Substitution trials on a nanobody against a Flavobacteriaceae DUF1330 domain-containing protein

Target, a DUF1330 domain-containing protein from Flavobacteriaceae: MGEQHYVNMNTEQVSDFANNQSKDSVVMLNMVKYKAVVPETGMTGKESYKEYMRQATPFFLKANAEIVFYGSPKHMLIGPEEDILWDDVLIVKYNSVTDFMSMIMDKGYPSNLRAQALLDSRLIHCTPNQKK

Starting nanobody (VHH), numbered sequentially along the chain: EVQLVESGGGLVQPGGSLRLSCAASRFTISGAFLYWVRQAPGKGLEWVSEISAKDGTKKYPDSVKGRFTISRDNAKNTLYLQMNSLRPEDTAVYYCAALDLDPDSESYGPLLYRGQGTLVTVSS

All complexes were modeled, and the binding outcomes drawn from them were predictions, not measurements.

Trial 1. The binder received K to L at position 59 in CDR2 and P to S at position 110 in CDR3. K59 had sat near the like-charged target R54, and P110 had grazed target I67. The pair produced tighter predicted binding and became the current lead. L59 only brushed R54, while S110 hydrogen-bonded to the I67 backbone. Relief of charge repulsion, the new bond or both probably helped.

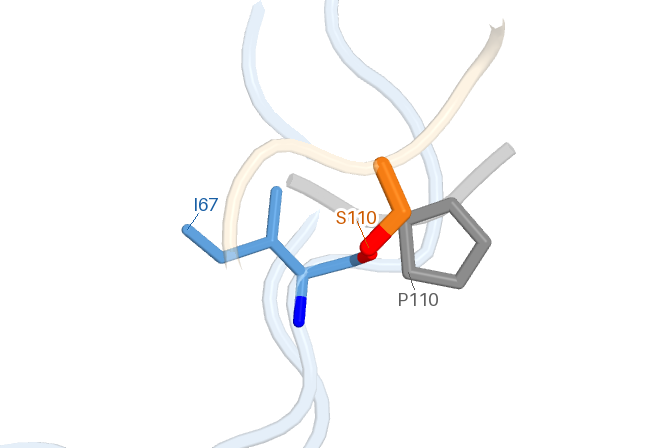
P to S at position 110 beside target I67, with the old side chain gray, the new one orange and the target blue. Throughout, dashed lines are the polar contacts of just the one model drawn; the discussion ignores those that don't recur across predictions.

Trial 2. The substitutions were F to Y at position 33 in CDR1, which rested against target R54, and S to K at position 110, which bonded to the target I67 backbone. The variant was predicted to perform on par with the current lead and was not kept. Y33 still met R54, but K110 only skimmed I67, and binder L45 lost target L61. The bond from position 110 therefore seemed dispensable, unless tyrosine compensated.

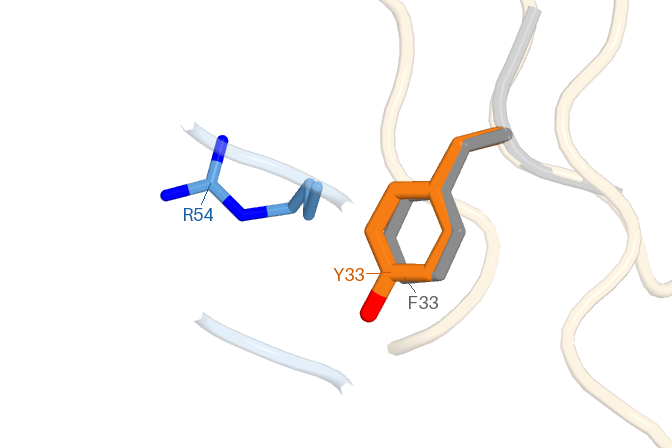
F to Y at position 33, with target R54.

Trial 3. This combined L to W at position 59 with two CDR3 substitutions, L to S at position 99 and G to F at position 109. L59 had brushed target R54, L99 had lain against target M53 and R54, and G109 had made backbone hydrogen bonds with target F69 and Y70. Predicted binding suffered greatly, and the lead stood. No reliable complex emerged. Losing leucine's nonpolar cover over M53 was one plausible cause, added bulk another.

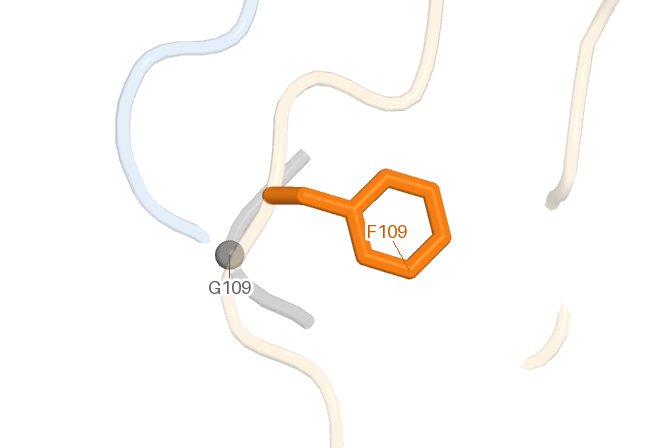
G to F at position 109, with no target residue near enough to draw.

Trial 4. Y to Q at position 35 in CDR1 accompanied L to H at position 101 in CDR3. Y35 had hydrogen-bonded to the target R54 backbone while covering target T57 and P58, and L101 had touched target K50. The result was far weaker predicted binding, and the variant was dropped. Its placement was uncertain. Glutamine can donate a hydrogen bond, but probably could not replace a ring lying against the target helix.

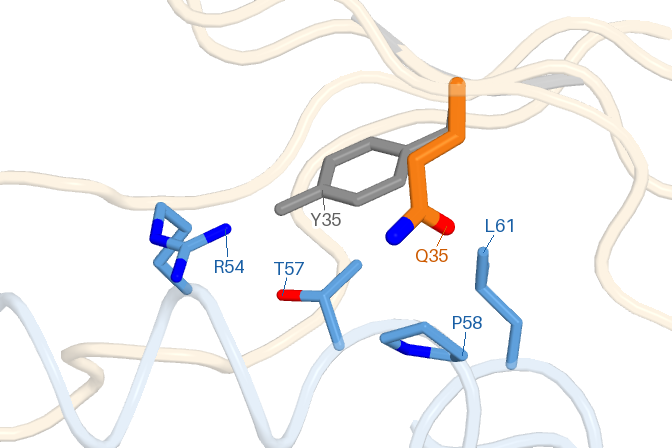
Y to Q at position 35, with target R54, T57, P58 and L61.

Trial 5. CDR1 took F to R at position 33 and Y to D at position 35. Both rings had contacted target R54, with Y35 also reaching target T57 and P58. The variant performed far worse in prediction than the current lead, which stayed. No dependable binding mode was found. Arginine may have repelled R54, and aspartate would have put a short, charged group where a ring had fitted.

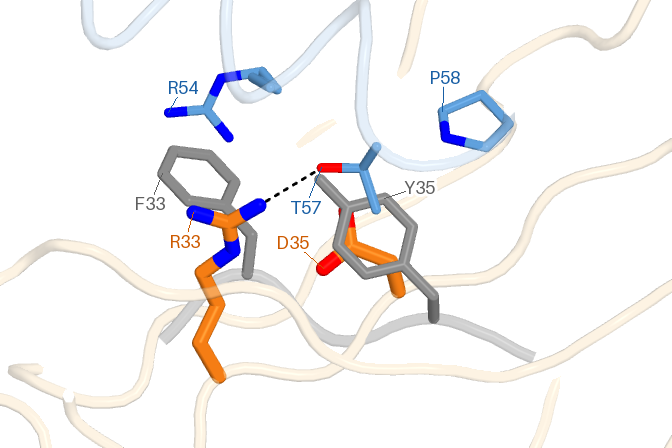
Y to D at position 35 and F to R at position 33, with target R54, T57 and P58.

Trial 6. Y to T at position 35 and L to G at position 101 replaced the tyrosine on target R54, T57 and P58 and the leucine on target K50. Computed binding suffered severely, so neither was kept. The contacts could not be assigned. Threonine's hydroxyl was probably too close to its own backbone to reach the target's, and glycine offered K50 no side chain.

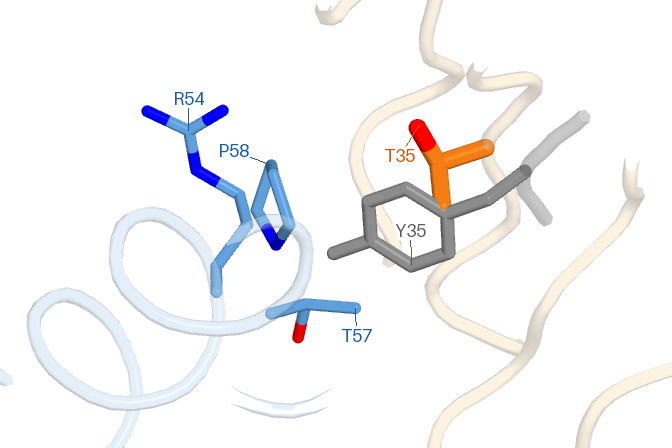
Y to T at position 35, with target R54, T57 and P58.

Trial 7. L to Y at position 59 was paired with L to E at position 99. The first leucine had lightly touched target R54, and the second had pressed against target M53 and R54. These produced much weaker predicted binding, leaving the lead unchanged. The model settled on no clear arrangement. Despite the nearby arginine, a carboxylate was likely costly to bury against methionine.

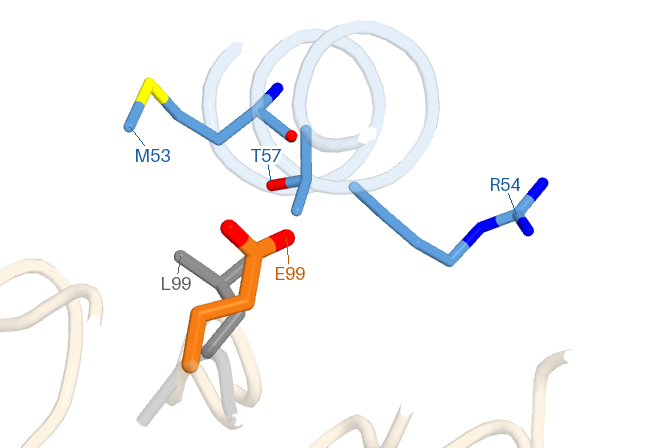
L to E at position 99, with target M53, R54 and T57.

Trial 8. The binder took Y to M at position 35, L to E at position 59 and L to V at position 101. On the target, Y35 had engaged R54, T57 and P58, L59 had grazed R54, and L101 had met K50. The variant was predicted to fare far worse than the current lead and was discarded. It had no trustworthy placement. Methionine kept nonpolar character but lacked tyrosine's ring and hydroxyl, a possible cause that could not be separated from the other two.

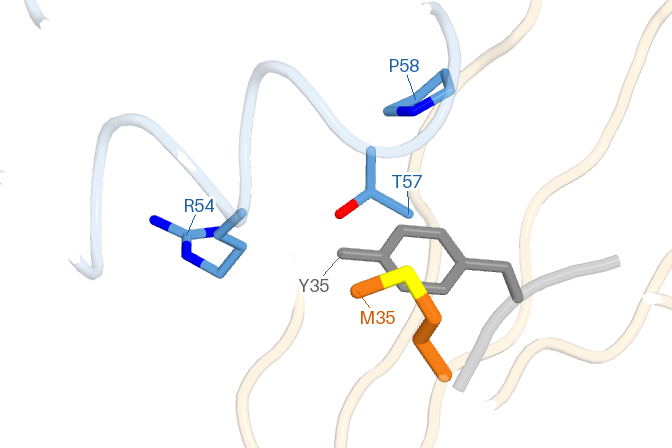
Y to M at position 35, with target R54, T57 and P58.

Trial 9. T to I at position 57 in CDR2 came with L to F at position 101. Binder T57 had made no lasting target contact, while L101 had leaned on target K50. Predicted binding improved, and this became the current lead. Binder I57 stayed uninvolved, but F101 reached target Y49, K50, M53 and Y70. Binder F33 also gained target K50, binder D102 formed a salt bridge with that lysine, and binder P103 met target K46. The larger ring probably drove the gain by spanning helix and strand residues, though it was not tested alone.

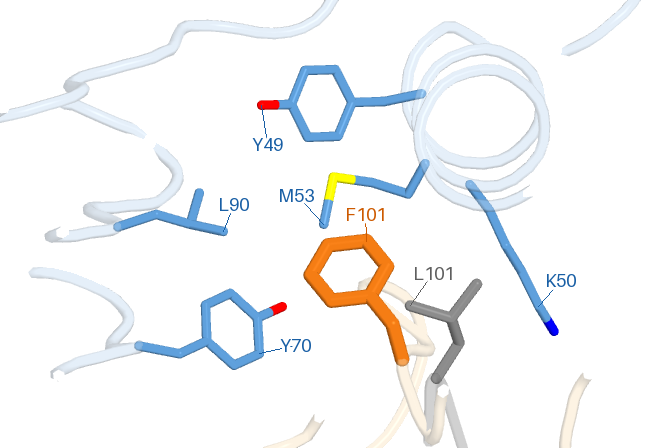
L to F at position 101, with target Y49, K50, M53, Y70 and L90.

Trial 10. L to W at position 99 and D to N at position 102 altered the contact with target M53 and the salt bridge to target K50, respectively. They produced far weaker computed binding and were set aside. No reliable geometry resulted. Tryptophan may have been too large for the space beside M53, and asparagine lacked the charge that had paired with K50.

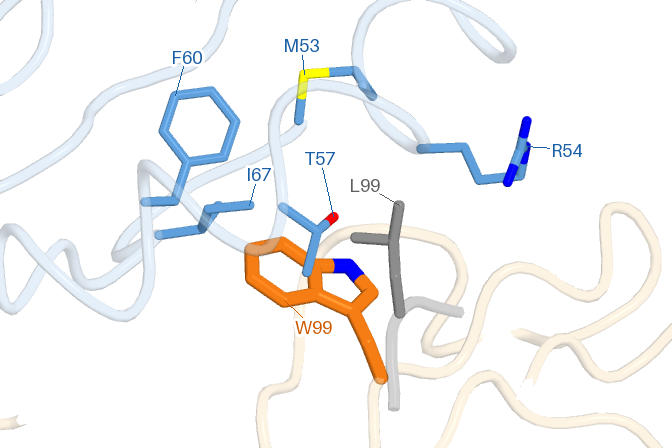
L to W at position 99, with target M53, R54, T57, F60 and I67.

Trial 11. The substitutions were K to Y at position 54 in CDR2, and Y to K at position 108 and L to A at position 111 in CDR3. Only L111 had consistently touched the target, at I67 and Y70. The variant was predicted to outperform the current lead and replaced it. Y54 met target K50, and A111 retained I67. K108 lay along target Y70, G71 and S72 and formed a salt bridge with target D88. Binder F101 gained target L90, binder L112 gained I67, and binder D102 made a backbone hydrogen bond to Y70, which binder S107 no longer touched. Lysine's long stem and charged tip seemed suited to this patch, and the smaller alanine may have let the loop resettle.

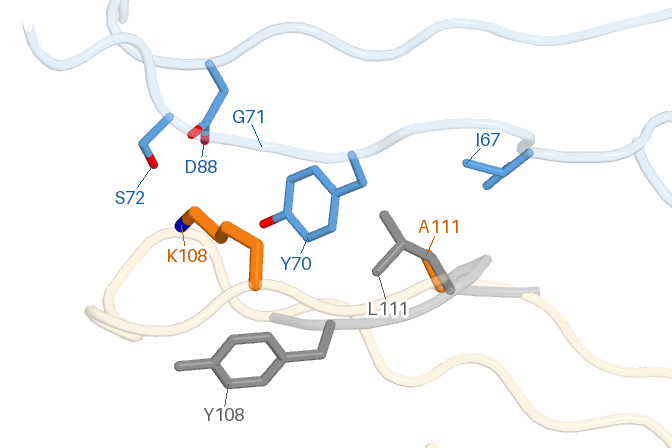
Y to K at position 108 and L to A at position 111, with target I67, Y70, G71, S72 and D88.

Trial 12. Y to R at position 35 and L to R at position 99 replaced the side chains on target R54, T57 and P58 and on target M53, respectively. Predicted binding suffered heavily, and the lead held. The complex could not be modeled with confidence. Both arginines probably brought positive charge too near R54 while removing nonpolar contact with the helix.

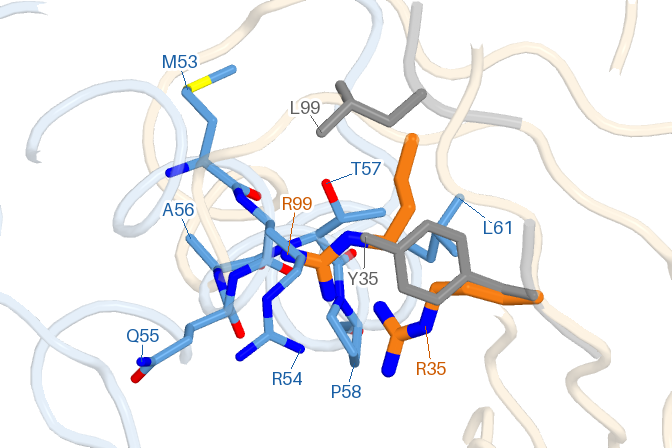
Y to R at position 35 and L to R at position 99, with target M53 through P58 and L61.

Trial 13. This joined F to D at position 33, P to D at position 103 and G to F at position 109. On the target, F33 had touched K50 and R54, P103 had touched Y34, K46 and K50, and G109 had skimmed Y70. Together they produced weaker predicted binding and were not kept. D33 retained only R54, D103 held no stable contact, and F109 made backbone hydrogen bonds with target F69 and Y70. Binder Y54 lost K50, and binder K108 lost target Y70 and G71. These losses apparently outweighed new contacts from binder V37, F101 and A111.

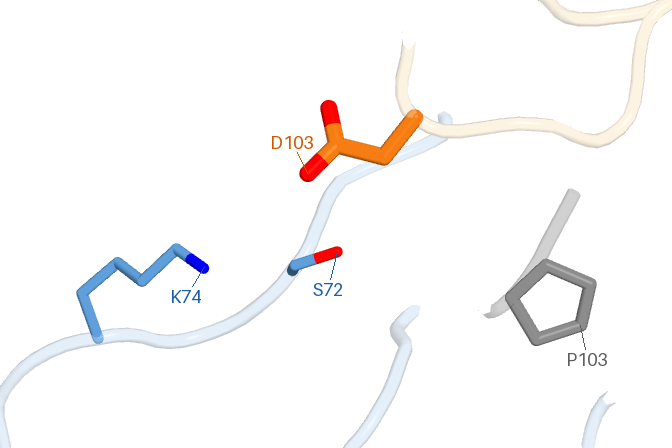
P to D at position 103, with target S72 and K74.

Trial 14. K to L at position 108 was made with G to L at position 109. K108 had run along target Y70 to S72 and paired with target D88, while G109 had grazed Y70. The variant performed far worse in prediction than the current lead and was dropped. L108 contacted target Y49, K50, Y70 and L90, with a backbone hydrogen bond to Y70, and L109 brushed target I67 and Y70. The D88 pairing disappeared, as did binder D102's bonds to K50 and Y70 and binder Y54's contact with K50. The loop had likely shifted, trading charge pairs for less useful nonpolar contact.

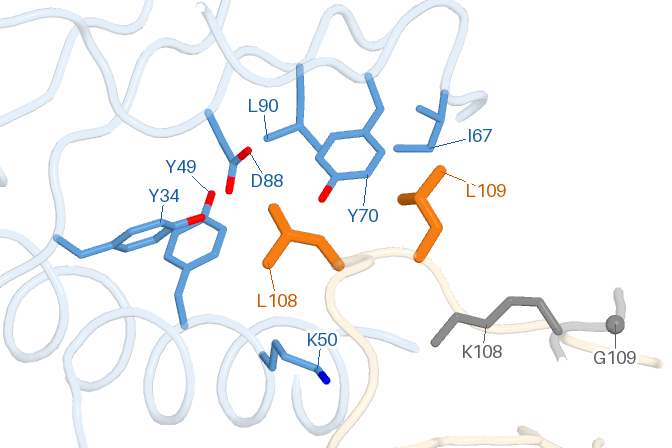
K to L at position 108 and G to L at position 109, with target Y34, Y49, K50, I67, Y70, D88 and L90.

Trial 15. Y to N at position 35 came with A to V at position 97 in CDR3. Y35 had engaged target R54, T57 and P58, and A97 had sat against target L61. Modeled binding suffered sharply, so the lead remained. No clear binding mode emerged. Asparagine probably lacked tyrosine's reach, and valine may have crowded L61.

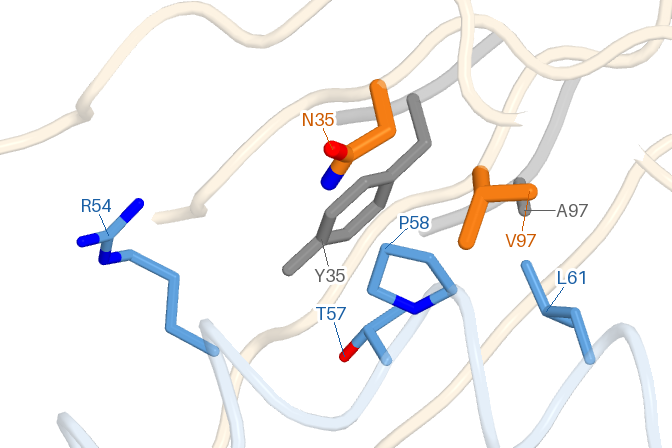
Y to N at position 35 and A to V at position 97, with target R54, T57, P58 and L61.

Trial 16. The binder received F to L at position 33, K to H at position 108 and L to M at position 112. On the target, F33 had met K50 and R54, K108 had met Y70 to S72 and D88, and L112 had met L61 and I67. The set produced much weaker predicted binding and was rejected. M112 added target F60, but L33 lost K50, H108 only grazed Y70, and binder D102 lost its salt bridge to K50. Shorter and mostly neutral, histidine was probably a poor partner for D88.

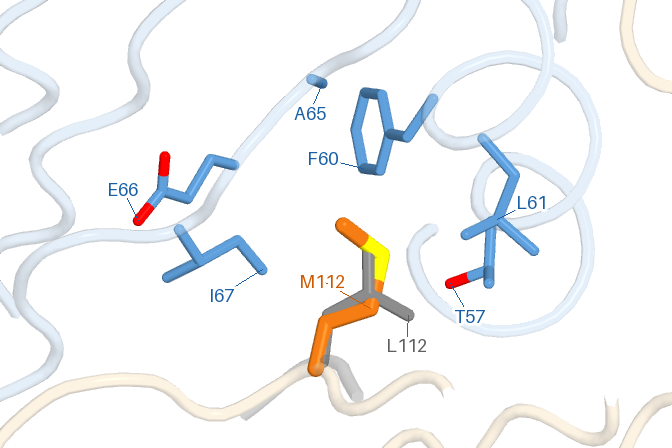
L to M at position 112, with target T57, F60, L61, A65, E66 and I67.

Trial 17. D to E at position 102 and K to Y at position 108 changed the partners of target K50 and D88, respectively. Both old residues had also contacted target Y70. The variant was predicted to perform worse than the current lead, which was retained. E102 merely brushed K50, and Y108 skimmed target F69. Binder F33 and Y54 lost K50, and binder P103 lost target Y34. Keeping the negative charge did not preserve the K50 salt bridge, perhaps because side-chain length or loop shape mattered.

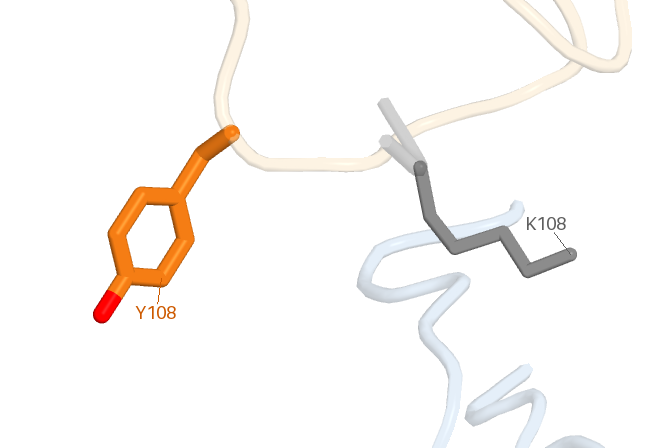
K to Y at position 108, with no target residue near enough to draw.

Trial 18. L to N at position 99 and P to F at position 103 replaced the leucine on target M53 and the proline on target Y34, K46 and K50. Predicted binding suffered greatly, and neither was kept. The binder could not be placed reliably. A polar amide likely suited M53 poorly, and phenylalanine may have crowded the site or loosened a loop that proline had stiffened.

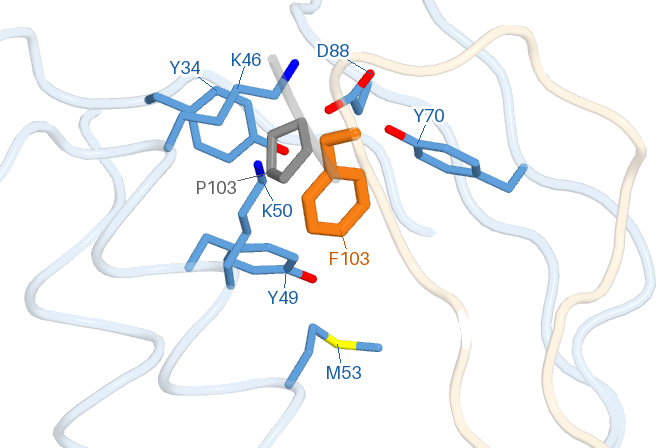
P to F at position 103, with target Y34, K46, Y49, K50, M53, Y70 and D88.

The best design was the lead from trial 11, which carried the substitutions of trials 1, 9 and 11. It was predicted to bind far better than the start, with a confidently modeled interface.

Final sequence: EVQLVESGGGLVQPGGSLRLSCAASRFTISGAFLYWVRQAPGKGLEWVSEISAYDGIKLYPDSVKGRFTISRDNAKNTLYLQMNSLRPEDTAVYYCAALDFDPDSESKGSALYRGQGTLVTVSS

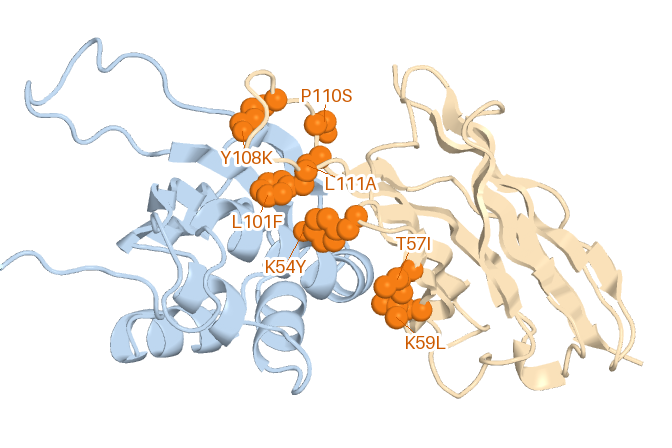
The final complex, with the target pale blue, the binder pale orange and side chains that differ from the start as orange spheres.

The predictions favored tyrosine at binder position 35, bonding to the target R54 backbone and covering T57 and P58, and leucine at position 99 against target M53. Every variant that changed either lost a reliable binding mode, although each carried other substitutions too. Around target K50, they favored aromatic rings at binder positions 33, 54 and 101, aspartate at 102 and proline at 103. Lysine at 108 supplied the salt bridge to target D88, and all variants replacing it also lost the bridge to K50.

Nonpolar binder residues L45, W47, A97, A111 and L112 covered the target patch around P58, L61 and I67. Binder E50 paired with target R54, and binder R114 bonded to the target L61 backbone, though neither was varied. The predictions argued against replacing the ring at binder position 35, putting polar, charged or oversized residues at 99, and giving up the CDR3 salt bridges for extra nonpolar contact. More tentatively, they favored keeping positive charge away from target R54.